# Design review: a minibinder for a Flavobacterium DUF2059 protein

The binder covers a largely helical surface of a DUF2059 domain-containing protein from Flavobacterium, where methionines and aromatic side chains mix with polar ones. It is a 93-residue minibinder that meets this surface with two helices. All structures and binding outcomes here come from computer prediction, not measurement.

Target sequence: MRKLILTFALVLVANMGMAQANDTFKKDVMKMIEVTGSANQMKVAKDQILKMVPKEKQAAFLVEFDATLPALYDKMAELFMQEYTQEDVKAILKFYESPIGKKMSQKSGVIAEKSMTLGQEWAMGLQGMMMKYMQ

Starting binder: SPFPVVSDEELRQLERDLEVAEAAFEEEERKFRRVLRERREEGEESGEPGAREAAAIEAIIYWNQAFAFLLGIAITILELRLNIEYNRQARAQ

Predicted structure:
Amino acid sequence: MRKLILTFALVLVANMGMAQANDTFKKDVMKMIEVTGSANQMKVAKDQILKMVPKEKQAAFLVEFDATLPALYDKMAELFMQEYTQEDVKAILKFYESPIGKKMSQKSGVIAEKSMTLGQEWAMGLQGMMMKYMQ
Amino acid sequence: SPFPVVSDEELRQLERDLEVAEAAFEEEERKFRRVLRERREEGEESGEPGAREAAAIEAIIYWNQAFAFLLGIAITILELRLNIEYNRQARAQ
Repeated sequence: MRKLILTFALVLVANMGMAQANDTFKKDVMKMIEVTGSANQMKVAKDQILKMVPKEKQAAFLVEFDATLPALYDKMAELFMQEYTQEDVKAILKFYESPIGKKMSQKSGVIAEKSMTLGQEWAMGLQGMMMKYMQ
Repeated sequence: SPFPVVSDEELRQLERDLEVAEAAFEEEERKFRRVLRERREEGEESGEPGAREAAAIEAIIYWNQAFAFLLGIAITILELRLNIEYNRQARAQ
């Protein structure tokens, strides 16, 4: 169980970078991550990962998996804070409060599930391609 | 267990597949970071009223699609690592 969680977290964390965070700015970025649907994408990924866990161990796995999420979201927020200002983030938040922004937020889950499937399929297809050119 | 015990040759293939998937993730993550930066820079360089805000909104829309795609690759990597680990443990017993 701990190896599964550490493996997934390591892949994501090792490639996202590290930075310091401002409290007020970071709170705005965390709200942005919520309303844009990034947190919903993680919930979809969690459901897919859960299928790899024996049913009797799933409850304990979810407790440990959920405990890793605050650190992951902190690193995601730091990525945006390196590239965007608080004013930029406030403009994004205002957009997502509009009727069309709310619709986009509501529809993000279906698109996220399809995008994850595309990423999985693409990664698997590369394996065959790379094998061909490595021989 | 969702993973079969495989031959030694099949296990070596899983290990090569993992290397390929990990390299693919790294390349897509670099591309993702580059596109985010380019969107911000385009908005700053325009000078038009509202261009910075529009570029930020476009970047976050891109983020949602790219992040989901990256998660898909990460799930594939996780599945490969679990398969490899299961097969290594099966051999140790």

Residues written with a letter and number, such as W122, are the target's, while binder residues are called by position. The starting binder is the initial running best.

## The W122 face and the target's N-terminal segment

Round 1 changes F to Q at position 69, where the ring rests on target L118, G119 and W122. If this change is made, the binder is predicted to bind worse. Glutamine finds no stable partner, the binder shifts, and its first helix loses contacts with W122, Q127 and M130. The ring probably seats the binder on this nonpolar patch.

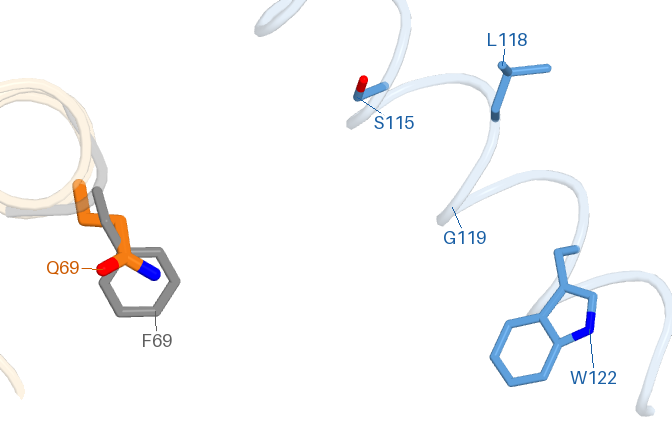
F to Q at position 69 beside L118, G119 and W122, with the old side chain gray, the new one orange and target residues blue. The close-ups each come from a single predicted structure, whose polar contacts are dashed; a bond that most other predictions lack is treated as absent in the text.

Round 2 combines R to F at position 16, D to S at 17, I to L at 57 and L to I at 78. Position 16 has no lasting contact, 17 touches Q127, 57 touches I92 and F95, and 78 touches L4, I49 and M52. Next to the running best, the variant is expected to bind equally well. Positions 17 and 57 keep their partners, 16 reaches M130 and M134, and 78 touches F8 and I49. The extra nonpolar contact brings no evident net gain.

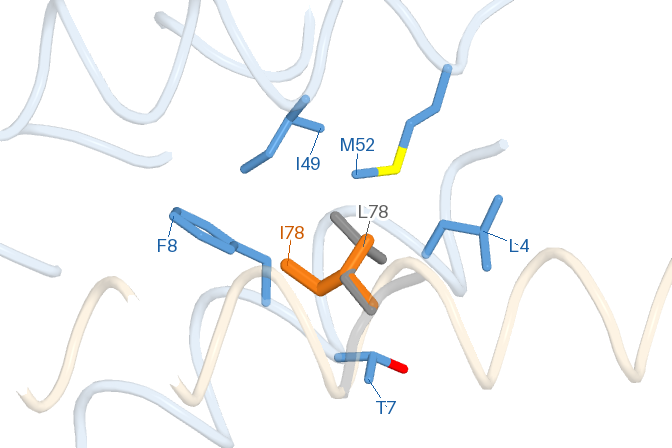
L to I at position 78, with target L4, F8, I49 and M52.

Round 3 changes R to Q at position 33, which hydrogen-bonds to the backbone of N15 and leans on M16. Once this is done, the modelled interaction is preserved. Both contacts disappear, so they seem to contribute little.

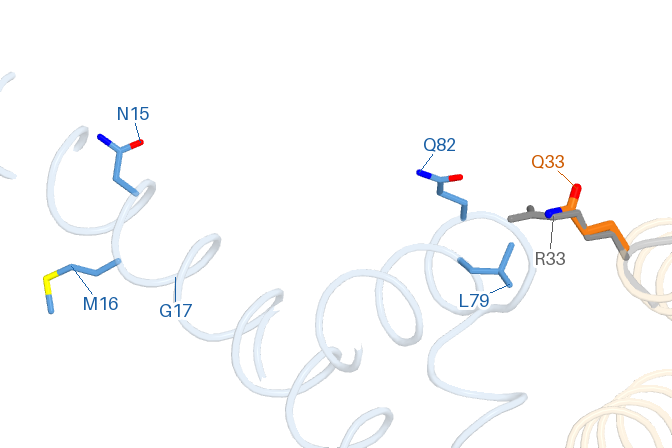
R to Q at position 33, near target N15 and M16.

Round 4 changes E to L at position 29 and R to Q at 81, which touch N15 and T7 respectively. Computationally, this binder performs comparably to the running best. Neither new residue holds a contact, again suggesting little dependence on the target's N-terminal segment.

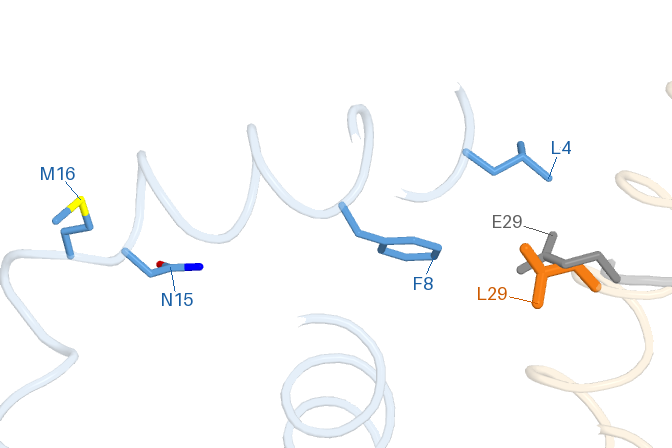
E to L at position 29, near target N15 and M16.

Round 5 changes L to Q at position 71, which lies against L12, Q41, M42 and M116, and E to R at 79, against M52. The predicted interaction is unaffected. Position 71 keeps only M116, while 79 stays on M52 despite its reversed charge, so neither original side chain appears essential.

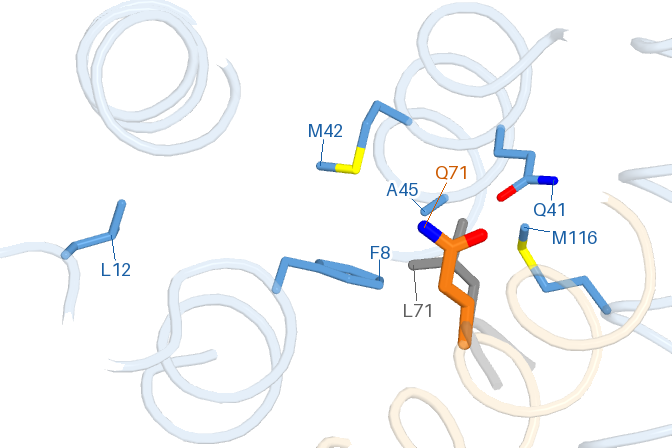
L to Q at position 71, among target L12, Q41, M42 and M116.

Round 6 changes F to W at position 25, which touches V11, and L to F at 71, against L12, Q41, M42 and M116. With these changes, the binder is expected to bind worse. Both larger rings reach F8, and position 67 loses M42. That loss also occurs in rounds 4 and 5 without penalty, so crowding near F8 is a likelier, though unproven, cause.

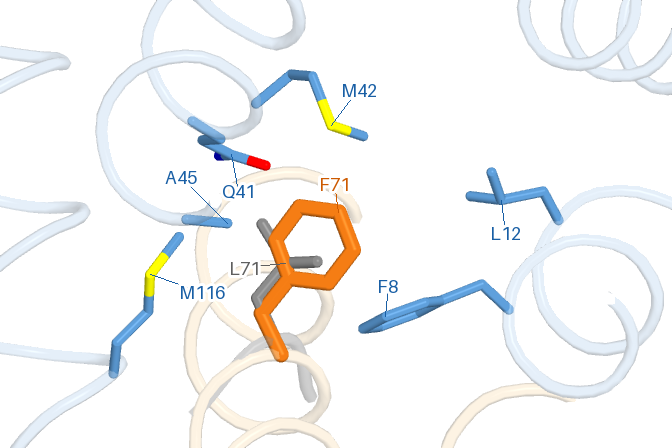
L to F at position 71, with target F8, Q41, M42 and M116.

## The pocket around T36 and F80

Round 7 changes W to F at position 63, which hydrogen-bonds to S38 and covers M76 and F80. Next to the running best, the variant is predicted to bind equally well. Phenylalanine gives up the bond but keeps the packing, which appears sufficient.

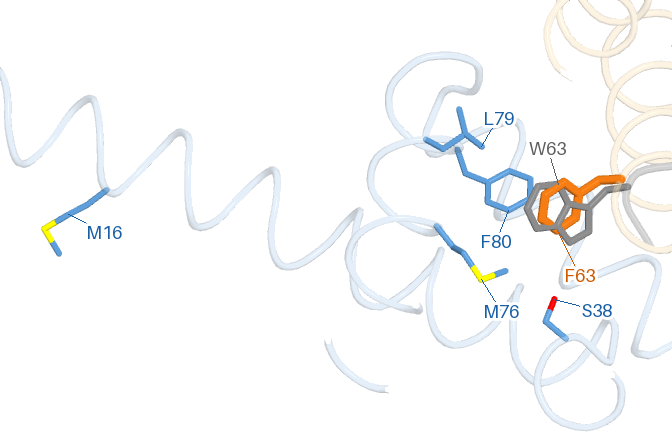
W to F at position 63, beside target S38, M76 and F80.

Round 8 changes R to V at position 33, I to F at 60, I to F at 61 and E to T at 79. Position 33 meets N15 and M16, 60 sits among M32, T36, F80 and I92, 61 touches M104, and 79 touches M52. Once these are made, the modelled interaction is undermined. Both rings keep the isoleucines' partners without adding any, while 33 and 79 only graze the target. The cost cannot be assigned to one change.

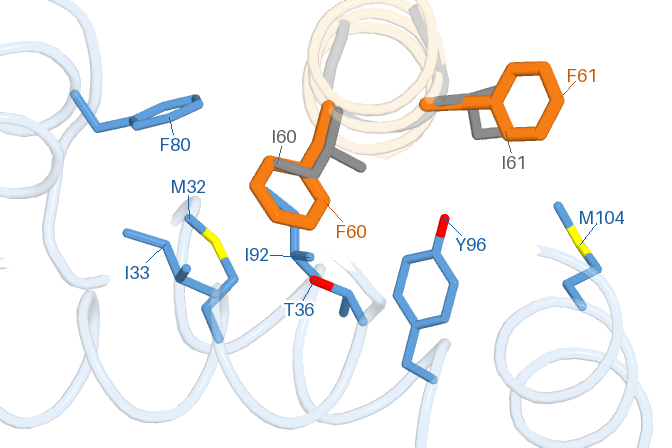
I to F at positions 60 and 61, with target M32, T36, F80, I92 and M104.

Round 9 changes I to W at position 60, among M32, T36, F80 and I92. Computationally, this binder compares favorably, and it becomes the running best. Tryptophan keeps those partners, extends to I33 and Y96, and hydrogen-bonds to T36, although position 63 loses F80. The indole probably suits a roomy, greasy pocket with a polar rim, offering reach and a hydrogen-bond donor that phenylalanine lacks.

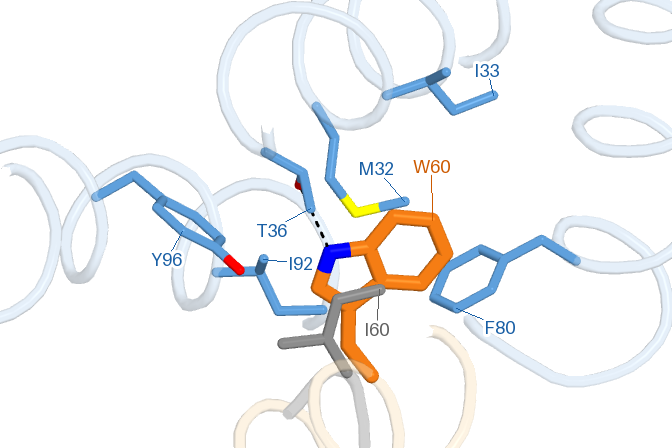
I to W at position 60, among target M32, I33, T36, F80, I92 and Y96.

## The stretch from A112 to M131

Round 10 changes Q to K at position 13, which touches M131, and F to L at 69, on L118, G119 and W122. The predicted interaction suffers. Lysine only brushes Q127, leucine holds no contact, and position 73 loses W122 and A123. Together with round 1, this suggests that 69 needs a broad ring and that hydrophobicity alone is not enough.

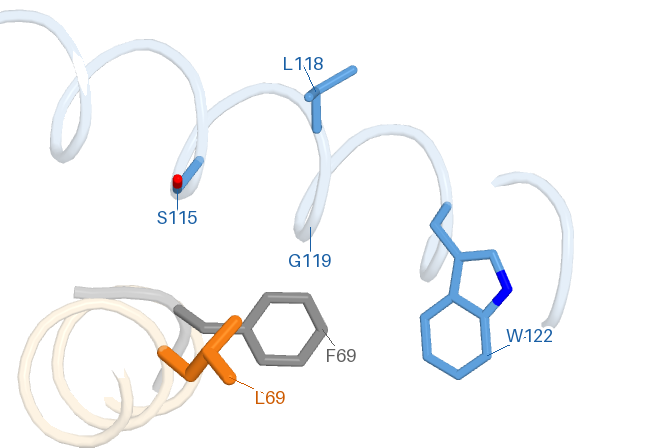
F to L at position 69, beside target L118, G119 and W122.

Round 11 changes T to L at position 76, which skims Q120, M124 and Q127, and E to V at 79, on M52. With both made, the binder is expected to bind equally well. Leucine settles on A123 and M124 and valine keeps M52, but position 82 loses M52. Gain and loss may cancel.

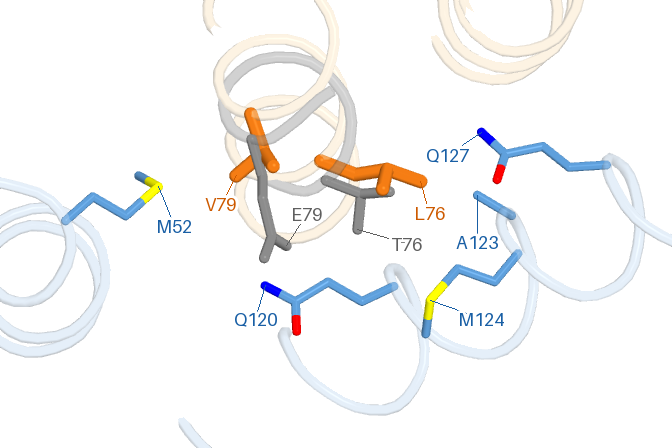
T to L at position 76 and E to V at 79, with target M52, A123 and M124.

Round 12 changes L to D at position 36, A to S at 68, G to L at 72 and I to E at 75. The backbone at 36 hydrogen-bonds to Y84, 68 touches A112, 72 lightly meets M116, G119 and Q120, and 75 lies on A45, Q48 and I49. Next to the running best, the variant is predicted to bind far worse. The binder moves, losing first-helix contacts with L126, Q127 and M131. Aspartate bonds to Y84, serine touches Q41, leucine has no stable partner, and glutamate keeps only Q48. Bulk where glycine allowed close approach and charge on a nonpolar patch are both plausible causes.

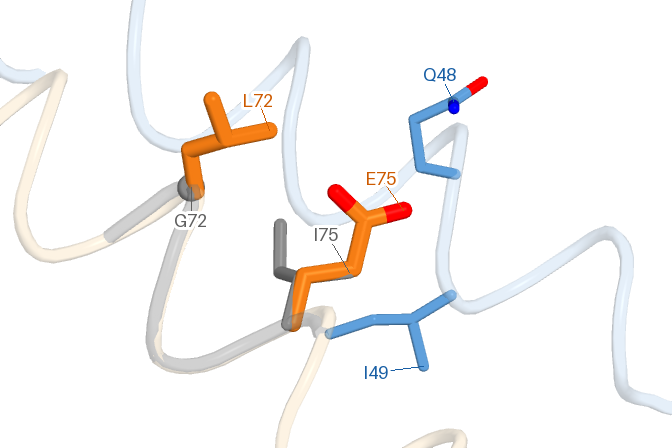
I to E at position 75 and G to L at 72, with target Q48 and I49 and the old binder laid onto the new pose.

Round 13 changes A to H at position 21, A to R at 23, A to L at 24 and A to F at 68. Position 21 grazes Q127, 23 has no contact, 24 touches W122, and 68 touches A112. Once these are made, the modelled interaction is strengthened, and all four join the running best. Histidine rests on Q127 and arginine brushes M130. Leucine spans W122, A123, L126 and M130, while phenylalanine spans Q41, M42, A112 and M116. Larger side chains probably fill space the alanines left empty, though the credit is shared.

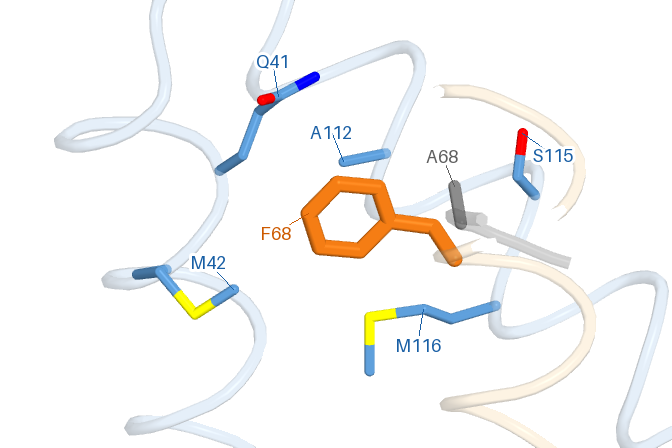
A to F at position 68, among target Q41, M42, A112 and M116.

Round 14 changes R to H at position 40, which forms a salt bridge with E83 and touches Y84, and F to L at 68, against Q41, M42, A112 and M116. Computationally, this binder performs comparably to the running best. Histidine hydrogen-bonds to the backbone of E83, and leucine meets Q41, A112 and S115. Neither the salt bridge nor the ring seems indispensable when other contacts replace them.

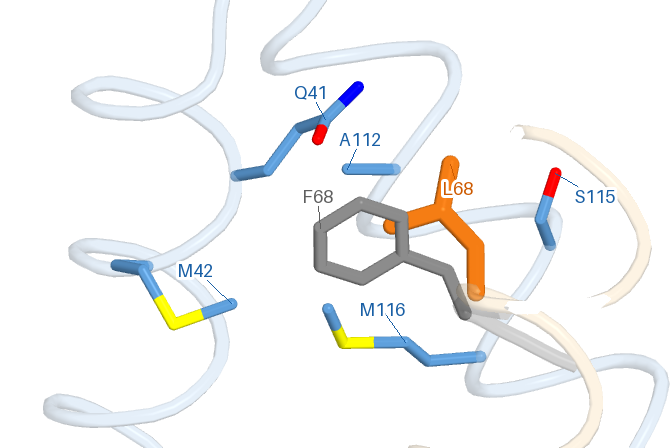
F to L at position 68, with target Q41, A112 and S115.

Round 15 changes A to E at position 54, which has no lasting target contact. The predicted interaction is unaffected. Glutamate also stays clear of the target, which probably explains the tolerance.

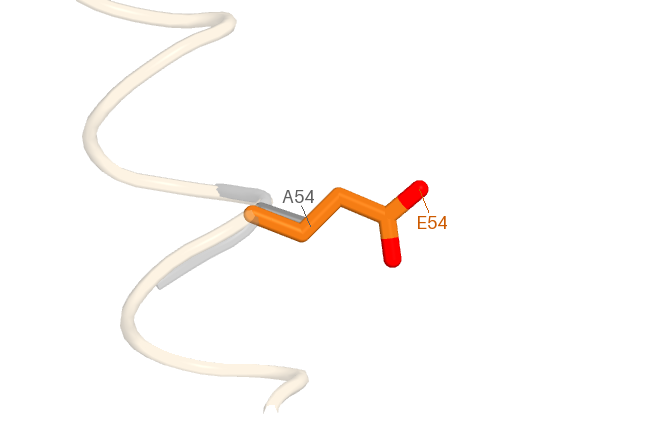
A to E at position 54, with no target residue close enough to draw.

Round 16 changes H to F at position 21, on Q127, and I to T at 73, on G119, W122 and A123. If these changes are made, the binder is predicted to bind far worse. Phenylalanine touches A123 and Q127, threonine trades its packing for a hydrogen bond to the backbone of G119, and position 24 loses W122 and A123. Disruption of the nonpolar cluster around W122 is the likely cause, and either change could contribute.

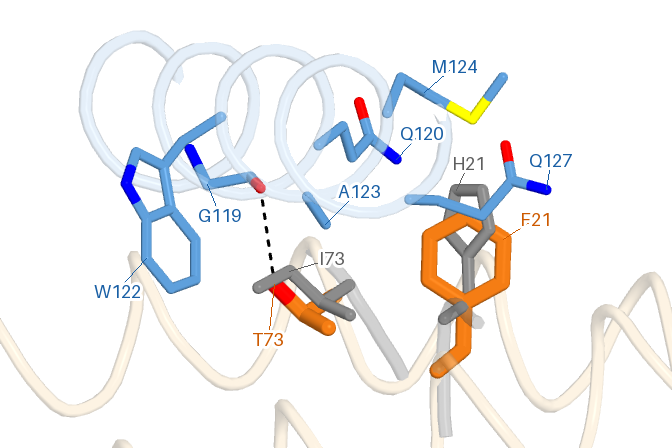
I to T at position 73 and H to F at 21, with target G119, W122, A123 and Q127.

## Along the binder's helices

Round 17 changes E to Q at position 28, which touches W122, and R to I at 39, which has no target partner. Next to the running best, the variant is expected to bind better, and both changes are carried forward. Glutamine stays on W122 and isoleucine remains out of contact, so the contacts do not explain the gain. A neutral amide may sit more easily beside the indole.

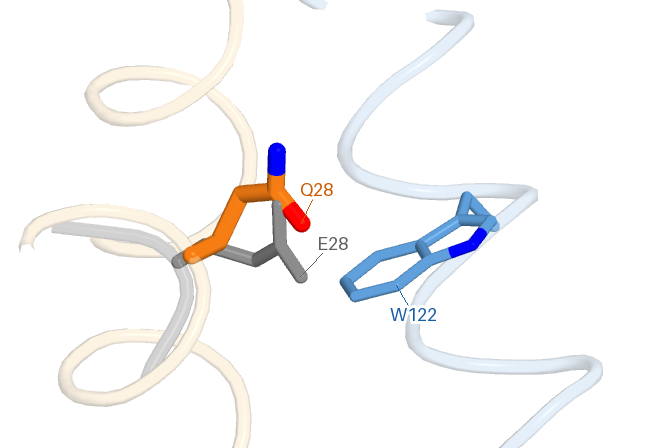
E to Q at position 28, beside target W122.

Round 18 changes F to K at position 32 and A to E at 66, neither of which holds a contact in the running best. Once these are made, the modelled interaction is preserved. Both new charges remain off the target, where they apparently cost little.

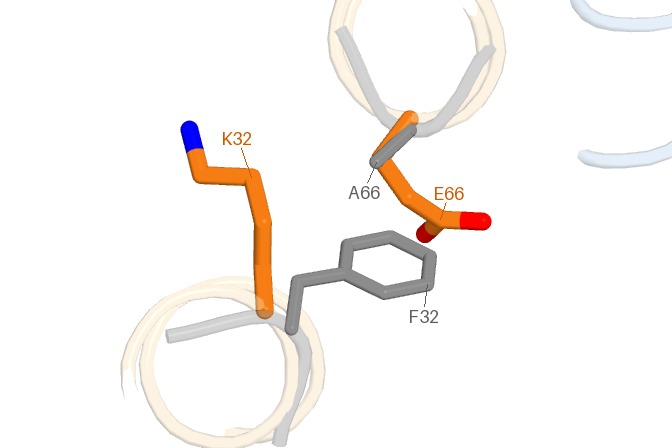
A to E at position 66 and F to K at 32, with no target residue close enough to draw.

Round 19 changes E to T at position 22, which has no target partner. Computationally, this binder performs comparably to the running best. Threonine makes no contact either, consistent with a position outside the interface.

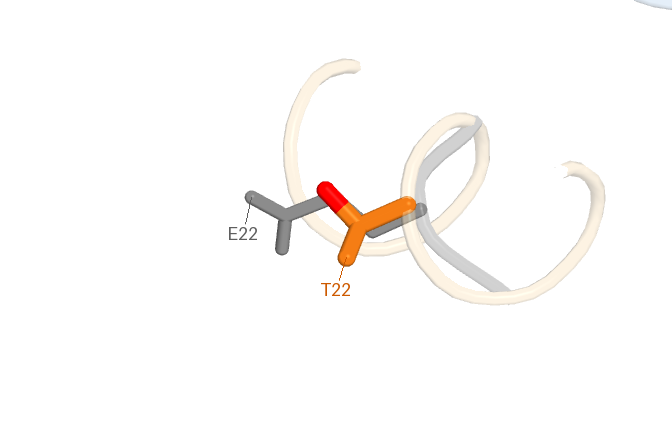
E to T at position 22, with no target residue close enough to draw.

## The interface as a whole

The overall best is the round 17 design, which carries the changes from rounds 9, 13 and 17. It is predicted to bind far better than the starting binder, with a confidently modelled interface.

Final binder: SPFPVVSDEELRQLERDLEVHERLFEEQERKFRRVLREIREEGEESGEPGAREAAAIEAWIYWNQAFFFLLGIAITILELRLNIEYNRQARAQ

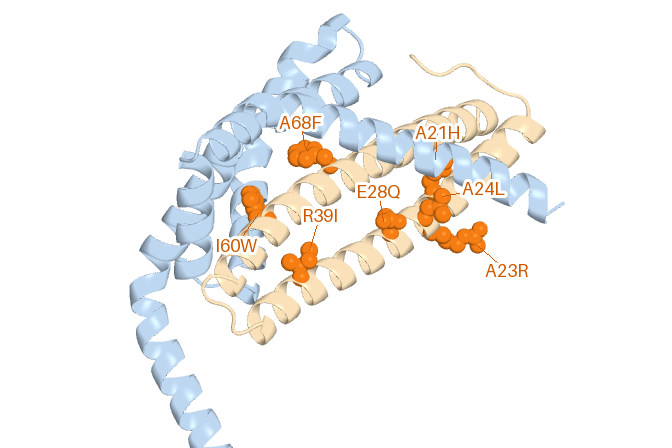
The final complex, with the target pale blue, the binder pale orange and side chains that differ from the start as orange spheres.

The predictions favor anchoring the binder in two regions. One is the target pocket of M32, I33, T36, F80, I92 and Y96, filled by tryptophan at position 60, which in the final model hydrogen-bonds to both T36 and Y96. The other is the face from L118 to Q127, covered by phenylalanine at 69, isoleucine at 73 and leucine at 24, with histidine at 21 and glutamine at 28 alongside. Between them, phenylalanine or leucine at 68 suits the surface by Q41 and A112, and either aromatic tried at 63 covers M76.

The predictions argue against removing the ring at 69. On the weaker evidence of combined changes, they also disfavor a small polar residue at 73, bulk at 72, charge at 75, and enlarging 25 and 71 together. Contacts with the target's N-terminal segment appear dispensable, and positions 22, 32, 54 and 66 tolerate the polar or charged residues tried.